# Pairing a nanobody loop with a strand of a small heat shock protein domain

A β-strand poses two chemical problems for a binder: its backbone needs hydrogen-bond partners in the right register, and its side chains point in alternating directions. Here the target was an SHSP domain-containing protein from the TACK group, whose strand carried nonpolar Ile5, Leu7 and Met9 on one face and polar Gln4, Lys6 and Ser8 on the other. All structures and outcomes below were computed from models of the interface, not measured.

Target sequence: MVDQIKLSMDIPGVEKKNLELKVSEKTVIVRASAVIGKRNVHYYRRIDLPVEIDPDSVKARLTAGVLEITARIKPRGFREVTVE

Starting nanobody: QVQLVESGGGLVQAGGSLRLSCAASGSISSQSDMGWYRQAPGKQRELVAVIDSRGGIIYADSVEGRSTISSDNAKNTVYLQLSSLKPEDTAVYYCNANHTRRGGFYFEINYWGQGTQVTVSS

Predicted starting complex, target first:
Amino acid sequence: MVDQIKLSMDIPGVEKKNLELKVSEKTVIVRASAVIGKRNVHYYRRIDLPVEIDPDSVKARLTAGVLEITARIKPRGFREVTVE
Amino acid sequence: QVQLVESGGGLVQAGGSLRLSCAASGSISSQSDMGWYRQAPGKQRELVAVIDSRGGIIYADSVEGRSTISSDNAKNTVYLQLSSLKPEDTAVYYCNANHTRRGGFYFEINYWGQGTQVTVSS
Repeated sequence: MVDQIKLSMDIPGVEKKNLELKVSEKTVIVRASAVIGKRNVHYYRRIDLPVEIDPDSVKARLTAGVLEITARIKPRGFREVTVE
Repeated sequence: QVQLVESGGGLVQAGGSLRLSCAASGSISSQSDMGWYRQAPGKQRELVAVIDSRGGIIYADSVEGRSTISSDNAKNTVYLQLSSLKPEDTAVYYCNANHTRRGGFYFEINYWGQGTQVTVSS
């Protein structure tokens, strides 16, 4: 079992091809677009995370206009150090 | 960030009892739910018990009446008392802390312990 964070946000009308996600240890950037009715809607969000994550662990799923992002929380532990 | 350390597992005969402890280090939000899950070999992880930040408690059907979850906020520790143990209770027991935040976004943060083995012999 692994410590993780899940983030959910509504982006109605967005298809996967019009969704761009960029991540760092502390930030998620969402850029997306959709047509709702006759209007072009653009989504841009910069999200400061409450915990540091492993960017290589990020997974994203878009279902019924809800973007769900999960990531492993960066572990904080002790390591044994050899004294020379 | 938060680390969870379980203790109190071991080998016990059927009908016996064990008390599992989960000590939390780091900053746990007072809005966190704390709980216990277990996973037996070849099976999916299942809920055992959860105590929410308001003291509400949920037990899985399989342990209701045979388990008690409690917390000691002064020690940042959650306990699971297991009694009338059966061989089917044999599993690794994991402590969990779940914190959710609402606003413009929904965040759900889960922390897990390393697990403590409980083995019930017949």

Numbering runs sequentially along each chain, without an antibody scheme. The binder's CDR3 lay along the strand, with Tyr106, Glu108 and Asn110 pairing backbone to backbone with target Ser8, Lys6 and Gln4. Binder Phe105, Phe107, Ile109 and Tyr111 supplied side-chain packing, while the framework cradled target Met1. Each design was built on the best one so far, called the baseline.

## CDR3 along the target strand

The F105P variant, set against the starting baseline, was predicted to be a stronger binder. Phenylalanine had touched target Leu7, Met9, Arg45 and Ile47, whereas proline reached only Leu7 and Ile47. Since contact was lost, the gain may have come from proline restricting the loop's backbone just ahead of the paired segment. This design became the baseline.

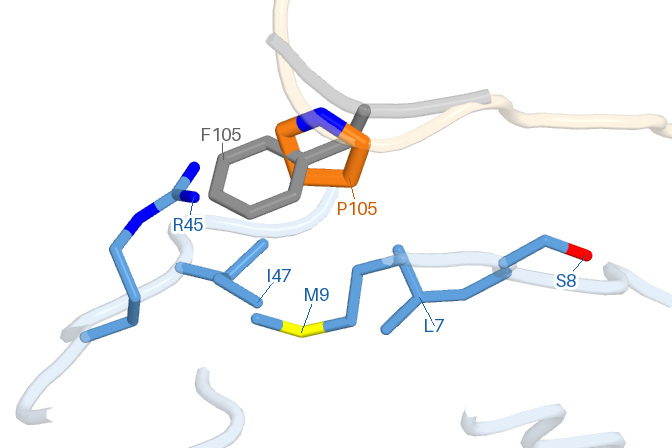
F105P beside target Leu7, Met9, Arg45 and Ile47, with the old side chain gray, the new one orange and target residues blue. Only one of the repeated predictions is pictured each time, with dashes for its possible hydrogen bonds; the text counts only contacts that most of the models share.

For the E108H, I109L and Y111L design, we'd expect binding to be far weaker than the baseline's. In the baseline, Glu108 paired with target Lys6, Ile109 packed against Ile5 and Pro50, and Tyr111 rested on Asp3 and Ile73. The variant could not be placed reliably on the target, so no single mutation could be blamed.

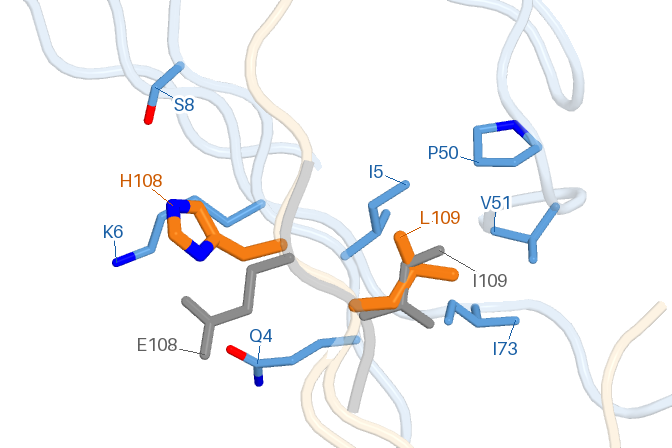
I109L and E108H near target Ile5, Lys6 and Pro50.

According to the model, G104Y, E108I and I109L together decreased binding. Tyr104 added packing on target Met9 and Arg45 and hydrogen bonds to Asp10 and Arg45. Ile108 kept the pairing with Lys6, and Leu109 held Ile5 but traded Pro50 for Val51. Meanwhile, binder Pro105 lost target Leu7 and binder Tyr106 stopped packing on Ser8, suggesting that the new contacts came at the expense of the loop's fit.

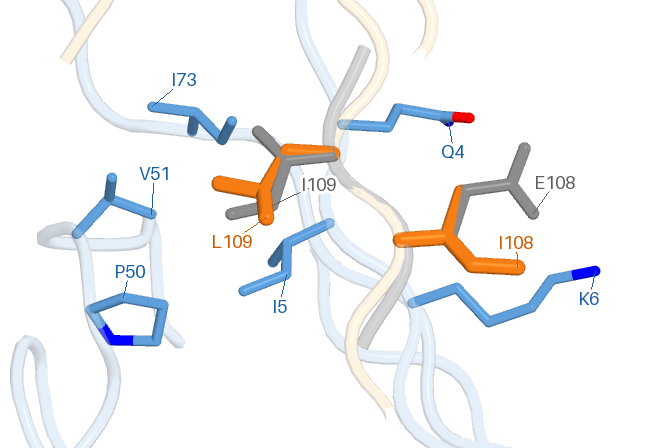
I109L and E108I near target Ile5, Lys6, Pro50 and Val51.

With R101L, Y106I and F107I, the predicted strength of binding stayed about level. Leu101 settled onto target Pro50, which arginine had only grazed. Ile106 retained the backbone bond to Ser8 without tyrosine's packing, and Ile107 kept Ile5, Leu7 and Pro50 but fell short of Ile47. Gains and losses may have cancelled, and the baseline was kept.

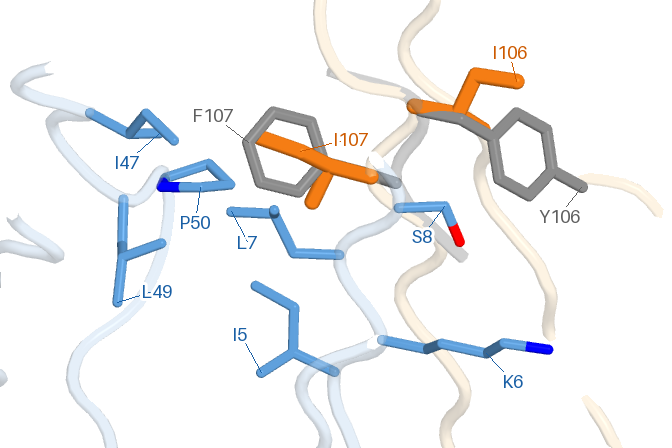
F107I and Y106I among target Ile5, Leu7, Ser8, Ile47 and Pro50.

The P105Y, E108Q and Y111I variant was modelled as a weaker binder than the baseline. Tyr105 reached target Met9, Arg45 and Ile47 but left Leu7, while Gln108 and Ile111 preserved their predecessors' contacts. The binder's nonpolar anchors also shifted: Phe107 exchanged target Ile47 for Leu49, and Ile109 exchanged Ile5 for Val51. The loss was consistent with proline suiting position 105 better than an aromatic ring, though the other mutations could have contributed.

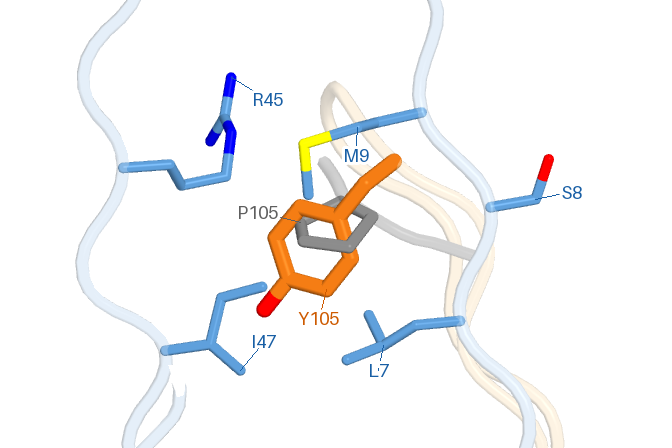
P105Y beside target Leu7, Met9, Arg45 and Ile47.

For G56S, G104R and Y106I, binding was expected to be stronger than the baseline's. Arg104 formed a backbone hydrogen bond to target Arg45, which glycine had scarcely approached. Ile106 kept the pairing with Ser8, and position 56 in CDR2 had no stable target contact before or after. Replacing flexible glycine at 104 and putting a strand-favoring, β-branched residue at 106 may have steadied the loop. All three mutations were carried forward.

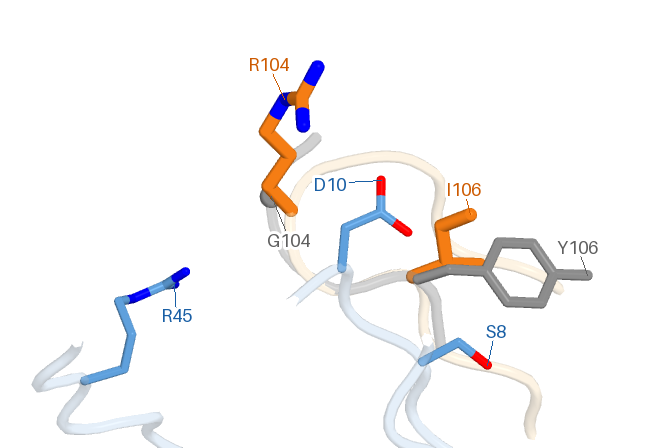
Y106I and G104R near target Ser8, Asp10 and Arg45.

In the model, R104P, F107I and N110D left binding essentially unaffected. Pro104 gave up the bond to target Arg45, and Ile107 kept Ile5 and Pro50 but lost Leu7 and Ile47. Asp110 still paired with Gln4, while binder Pro105 moved from target Leu7 to Met9. The contacts did not explain why these losses cost so little. The baseline stood.

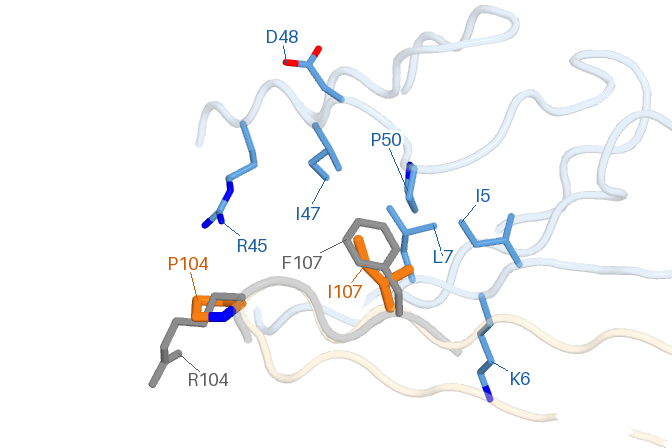
F107I and R104P near target Ile5, Leu7, Arg45, Ile47 and Pro50.

## Side chains facing Asp3, Lys6 and the nonpolar patch

With Y111N alone, the predicted strength of binding shrank sharply. Tyrosine had lain against target Asp3 and Ile73, and with asparagine the model found no dependable binding arrangement. A small amide offers much less surface than an aromatic ring, so Tyr111 probably helped hold down this end of the paired segment.

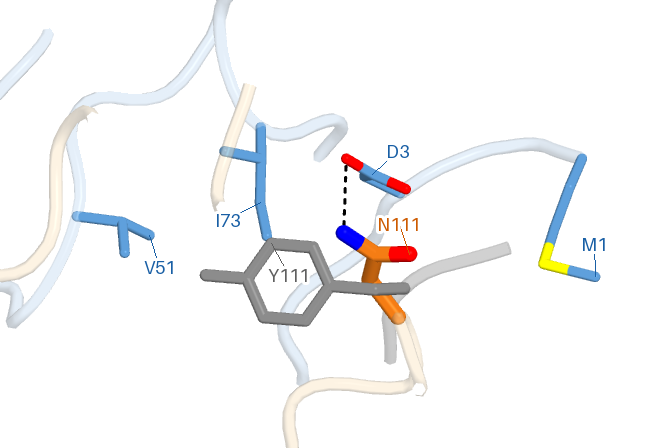
Y111N near target Asp3 and Ile73.

The E108D variant was predicted to bind about as well as the baseline and was not adopted. In this baseline, Glu108 made both a backbone bond and a salt bridge with target Lys6. The shorter aspartate kept only the backbone bond. The salt bridge therefore seemed to add little, as is common for ion pairs exposed to water.

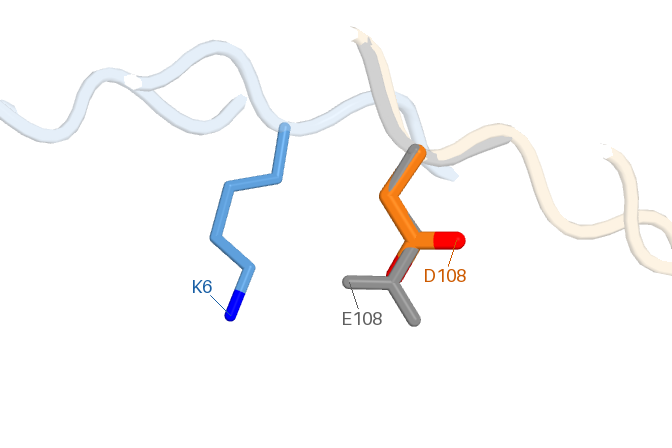
E108D opposite target Lys6.

For R101F, I106Y and Y111N, we'd expect weaker binding than the baseline's. Phe101 only brushed target Pro50, as arginine had, and Tyr106 maintained the pairing with Ser8. This time Asn111 packed against Asp3 and hydrogen-bonded to it, but Ile73 was lost. Asparagine could thus be accommodated in this setting, although the design still fell short.

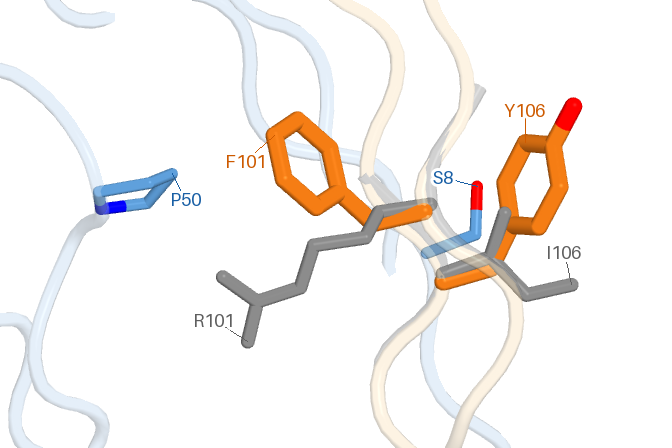
I106Y and R101F near target Ser8 and Pro50.

According to the model, F107I by itself left binding about unchanged. Isoleucine held target Ile5 and Pro50 while releasing Leu7 and Ile47, and binder Pro105 picked up Met9. Nonpolar character seemed to matter more here than the ring itself. With nothing gained, Phe107 stayed.

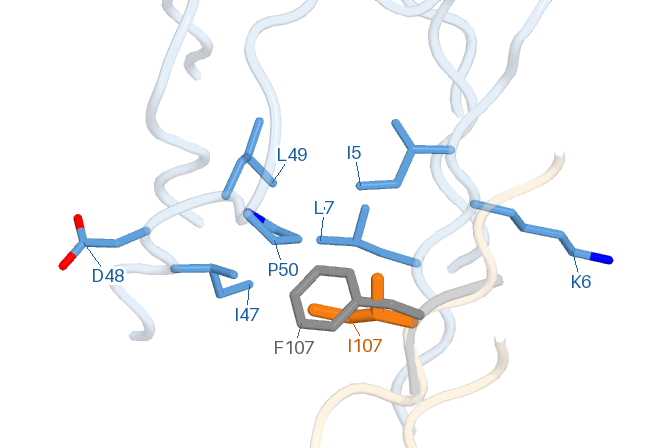
F107I among target Ile5, Leu7, Ile47 and Pro50.

With Y111D, computed binding strength fell steeply. The mutation removed tyrosine's packing on target Asp3 and Ile73 and placed a carboxylate close to that of Asp3. Charge repulsion plausibly added to the damage, but neutral asparagine had also fared very badly as a lone mutation, making lost packing the likely common cause.

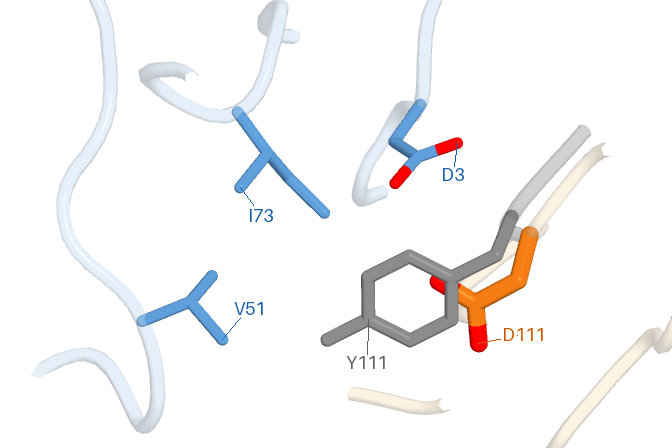
Y111D near target Asp3 and Ile73.

The R101K, E108L and N110K variant was a far weaker binder than the baseline in the prediction. Arg101 had only skimmed target Pro50, but Glu108 and Asn110 had paired with Lys6 and Gln4. No trustworthy complex emerged. Removing an acid and adding a lysine near target Lys6 may have been unfavorable, though there were no contacts to check this against.

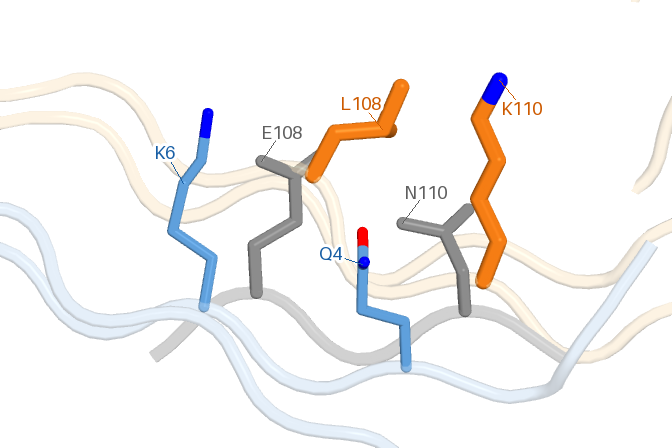
E108L and N110K near target Gln4 and Lys6, with the variant laid onto the earlier design's pose.

## The Pro50 region and the surrounding loops

For I58T, T100I and R101L, binding was expected to exceed the baseline's. Leu101 packed on target Pro50, a better chemical match for that nonpolar ring than charged arginine. Positions 58 and 100 made no lasting target contact in either form. Leu101 was the visible change, but it had also appeared in an earlier design that only broke even, so the credit belonged to the set. This became the baseline.

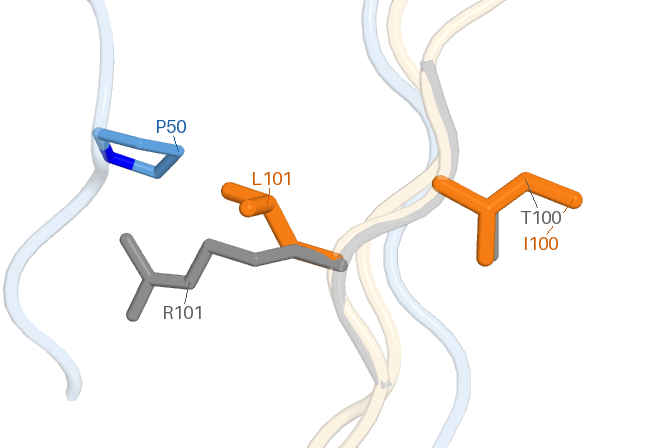
R101L and T100I near target Pro50.

The model indicated that F107M, E108I and I109N greatly decreased binding. The binder adopted a different pose. Met107 lay on target Lys6, while Ile108 took over packing on Ile5, Leu7 and Pro50 and paired with both Lys6 and Ser8. Asn109 left the nonpolar patch and hydrogen-bonded to Ser8. Making 108 nonpolar and 109 polar had reversed the strand's alternating pattern, which probably encouraged the change of register.

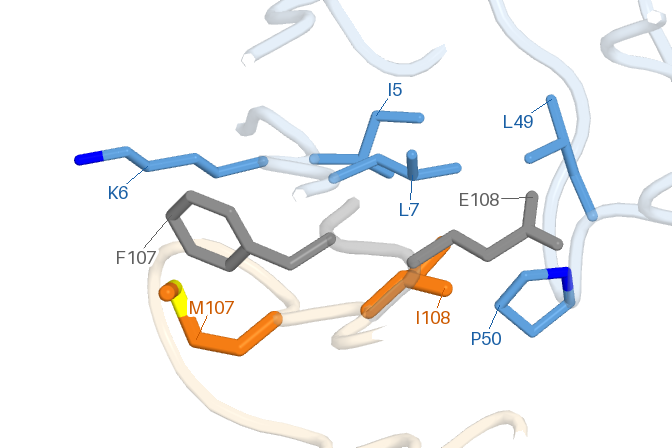
E108I and F107M near target Ile5, Lys6, Leu7 and Pro50, with the old binder laid onto the new pose.

With S29V, D52T and H99L, the predicted strength of binding grew. These positions, in CDR1, CDR2 and CDR3 respectively, had no persistent contact with the target before or after. The interface offered no explanation, although an indirect effect on loop shape was possible. All three were carried forward.

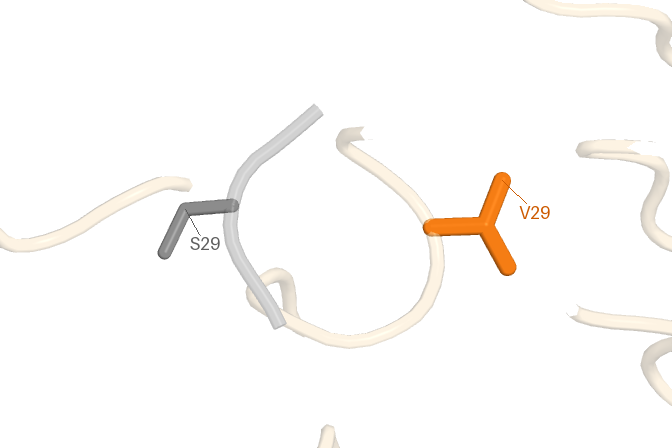
S29V, with the old binder laid onto the new pose and no target residue close enough to be drawn.

The R104G, F107I and I109V variant was predicted to bind more weakly than the baseline. Gly104 lost the backbone bond to target Arg45, Ile107 lost Ile47, and Val109 still touched Ile5. F107I had been neutral alone in an earlier baseline, and a design with Pro104 had tolerated losing the same bond. Glycine's flexibility or valine's smaller size therefore seemed the likelier cause, and the baseline was retained.

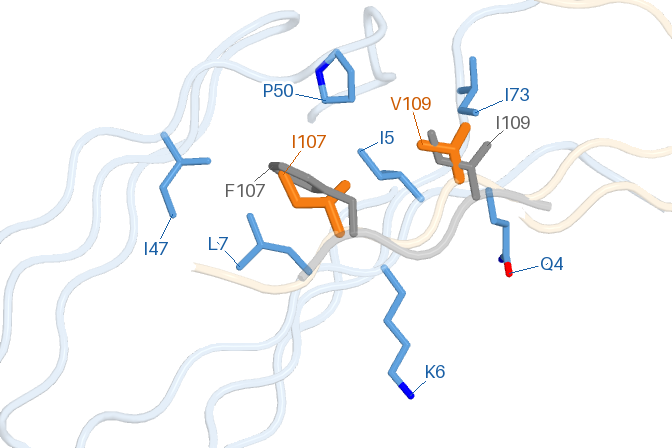
F107I and I109V among target Ile5, Leu7, Ile47 and Pro50.

## The complete interface

The best design overall carried S29V, D52T, G56S, I58T, H99L, T100I, R101L, G104R, F105P and Y106I. It was predicted to bind far better than the starting nanobody, with a confidently modelled interface.

Final nanobody: QVQLVESGGGLVQAGGSLRLSCAASGSIVSQSDMGWYRQAPGKQRELVAVITSRGSITYADSVEGRSTISSDNAKNTVYLQLSSLKPEDTAVYYCNANLILRGRPIFEINYWGQGTQVTVSS

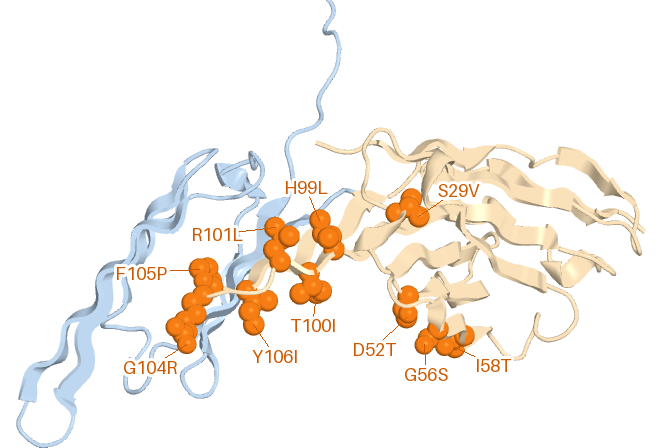
The final complex, with the target pale blue, the binder pale orange and side chains that differ from the start shown as orange spheres.

The predictions favored a CDR3 that paired through binder positions 106, 108 and 110 with target Ser8, Lys6 and Gln4. Side chains there had some latitude, with isoleucine accepted at 106 and aspartate at 108 or 110. On the other face, they favored proline at 105, phenylalanine or isoleucine at 107 and isoleucine at 109, covering target Ile5, Leu7, Ile47 and Pro50. Tyrosine at 111 was preferred beside target Asp3, while framework Arg45, Tyr94 and Trp112 held target Met1. Leucine at 101 and arginine at 104 belonged to improved designs, though neither was tested alone.

The clearest things to avoid were a small polar or acidic residue at 111 and a reversal of the polar and nonpolar pattern along the strand. Every design that removed the acid at 108 or replaced Ile109 also scored worse, always alongside other mutations. Overall, the predictions favored a loop that kept its register and nonpolar fit over one that simply made more contacts.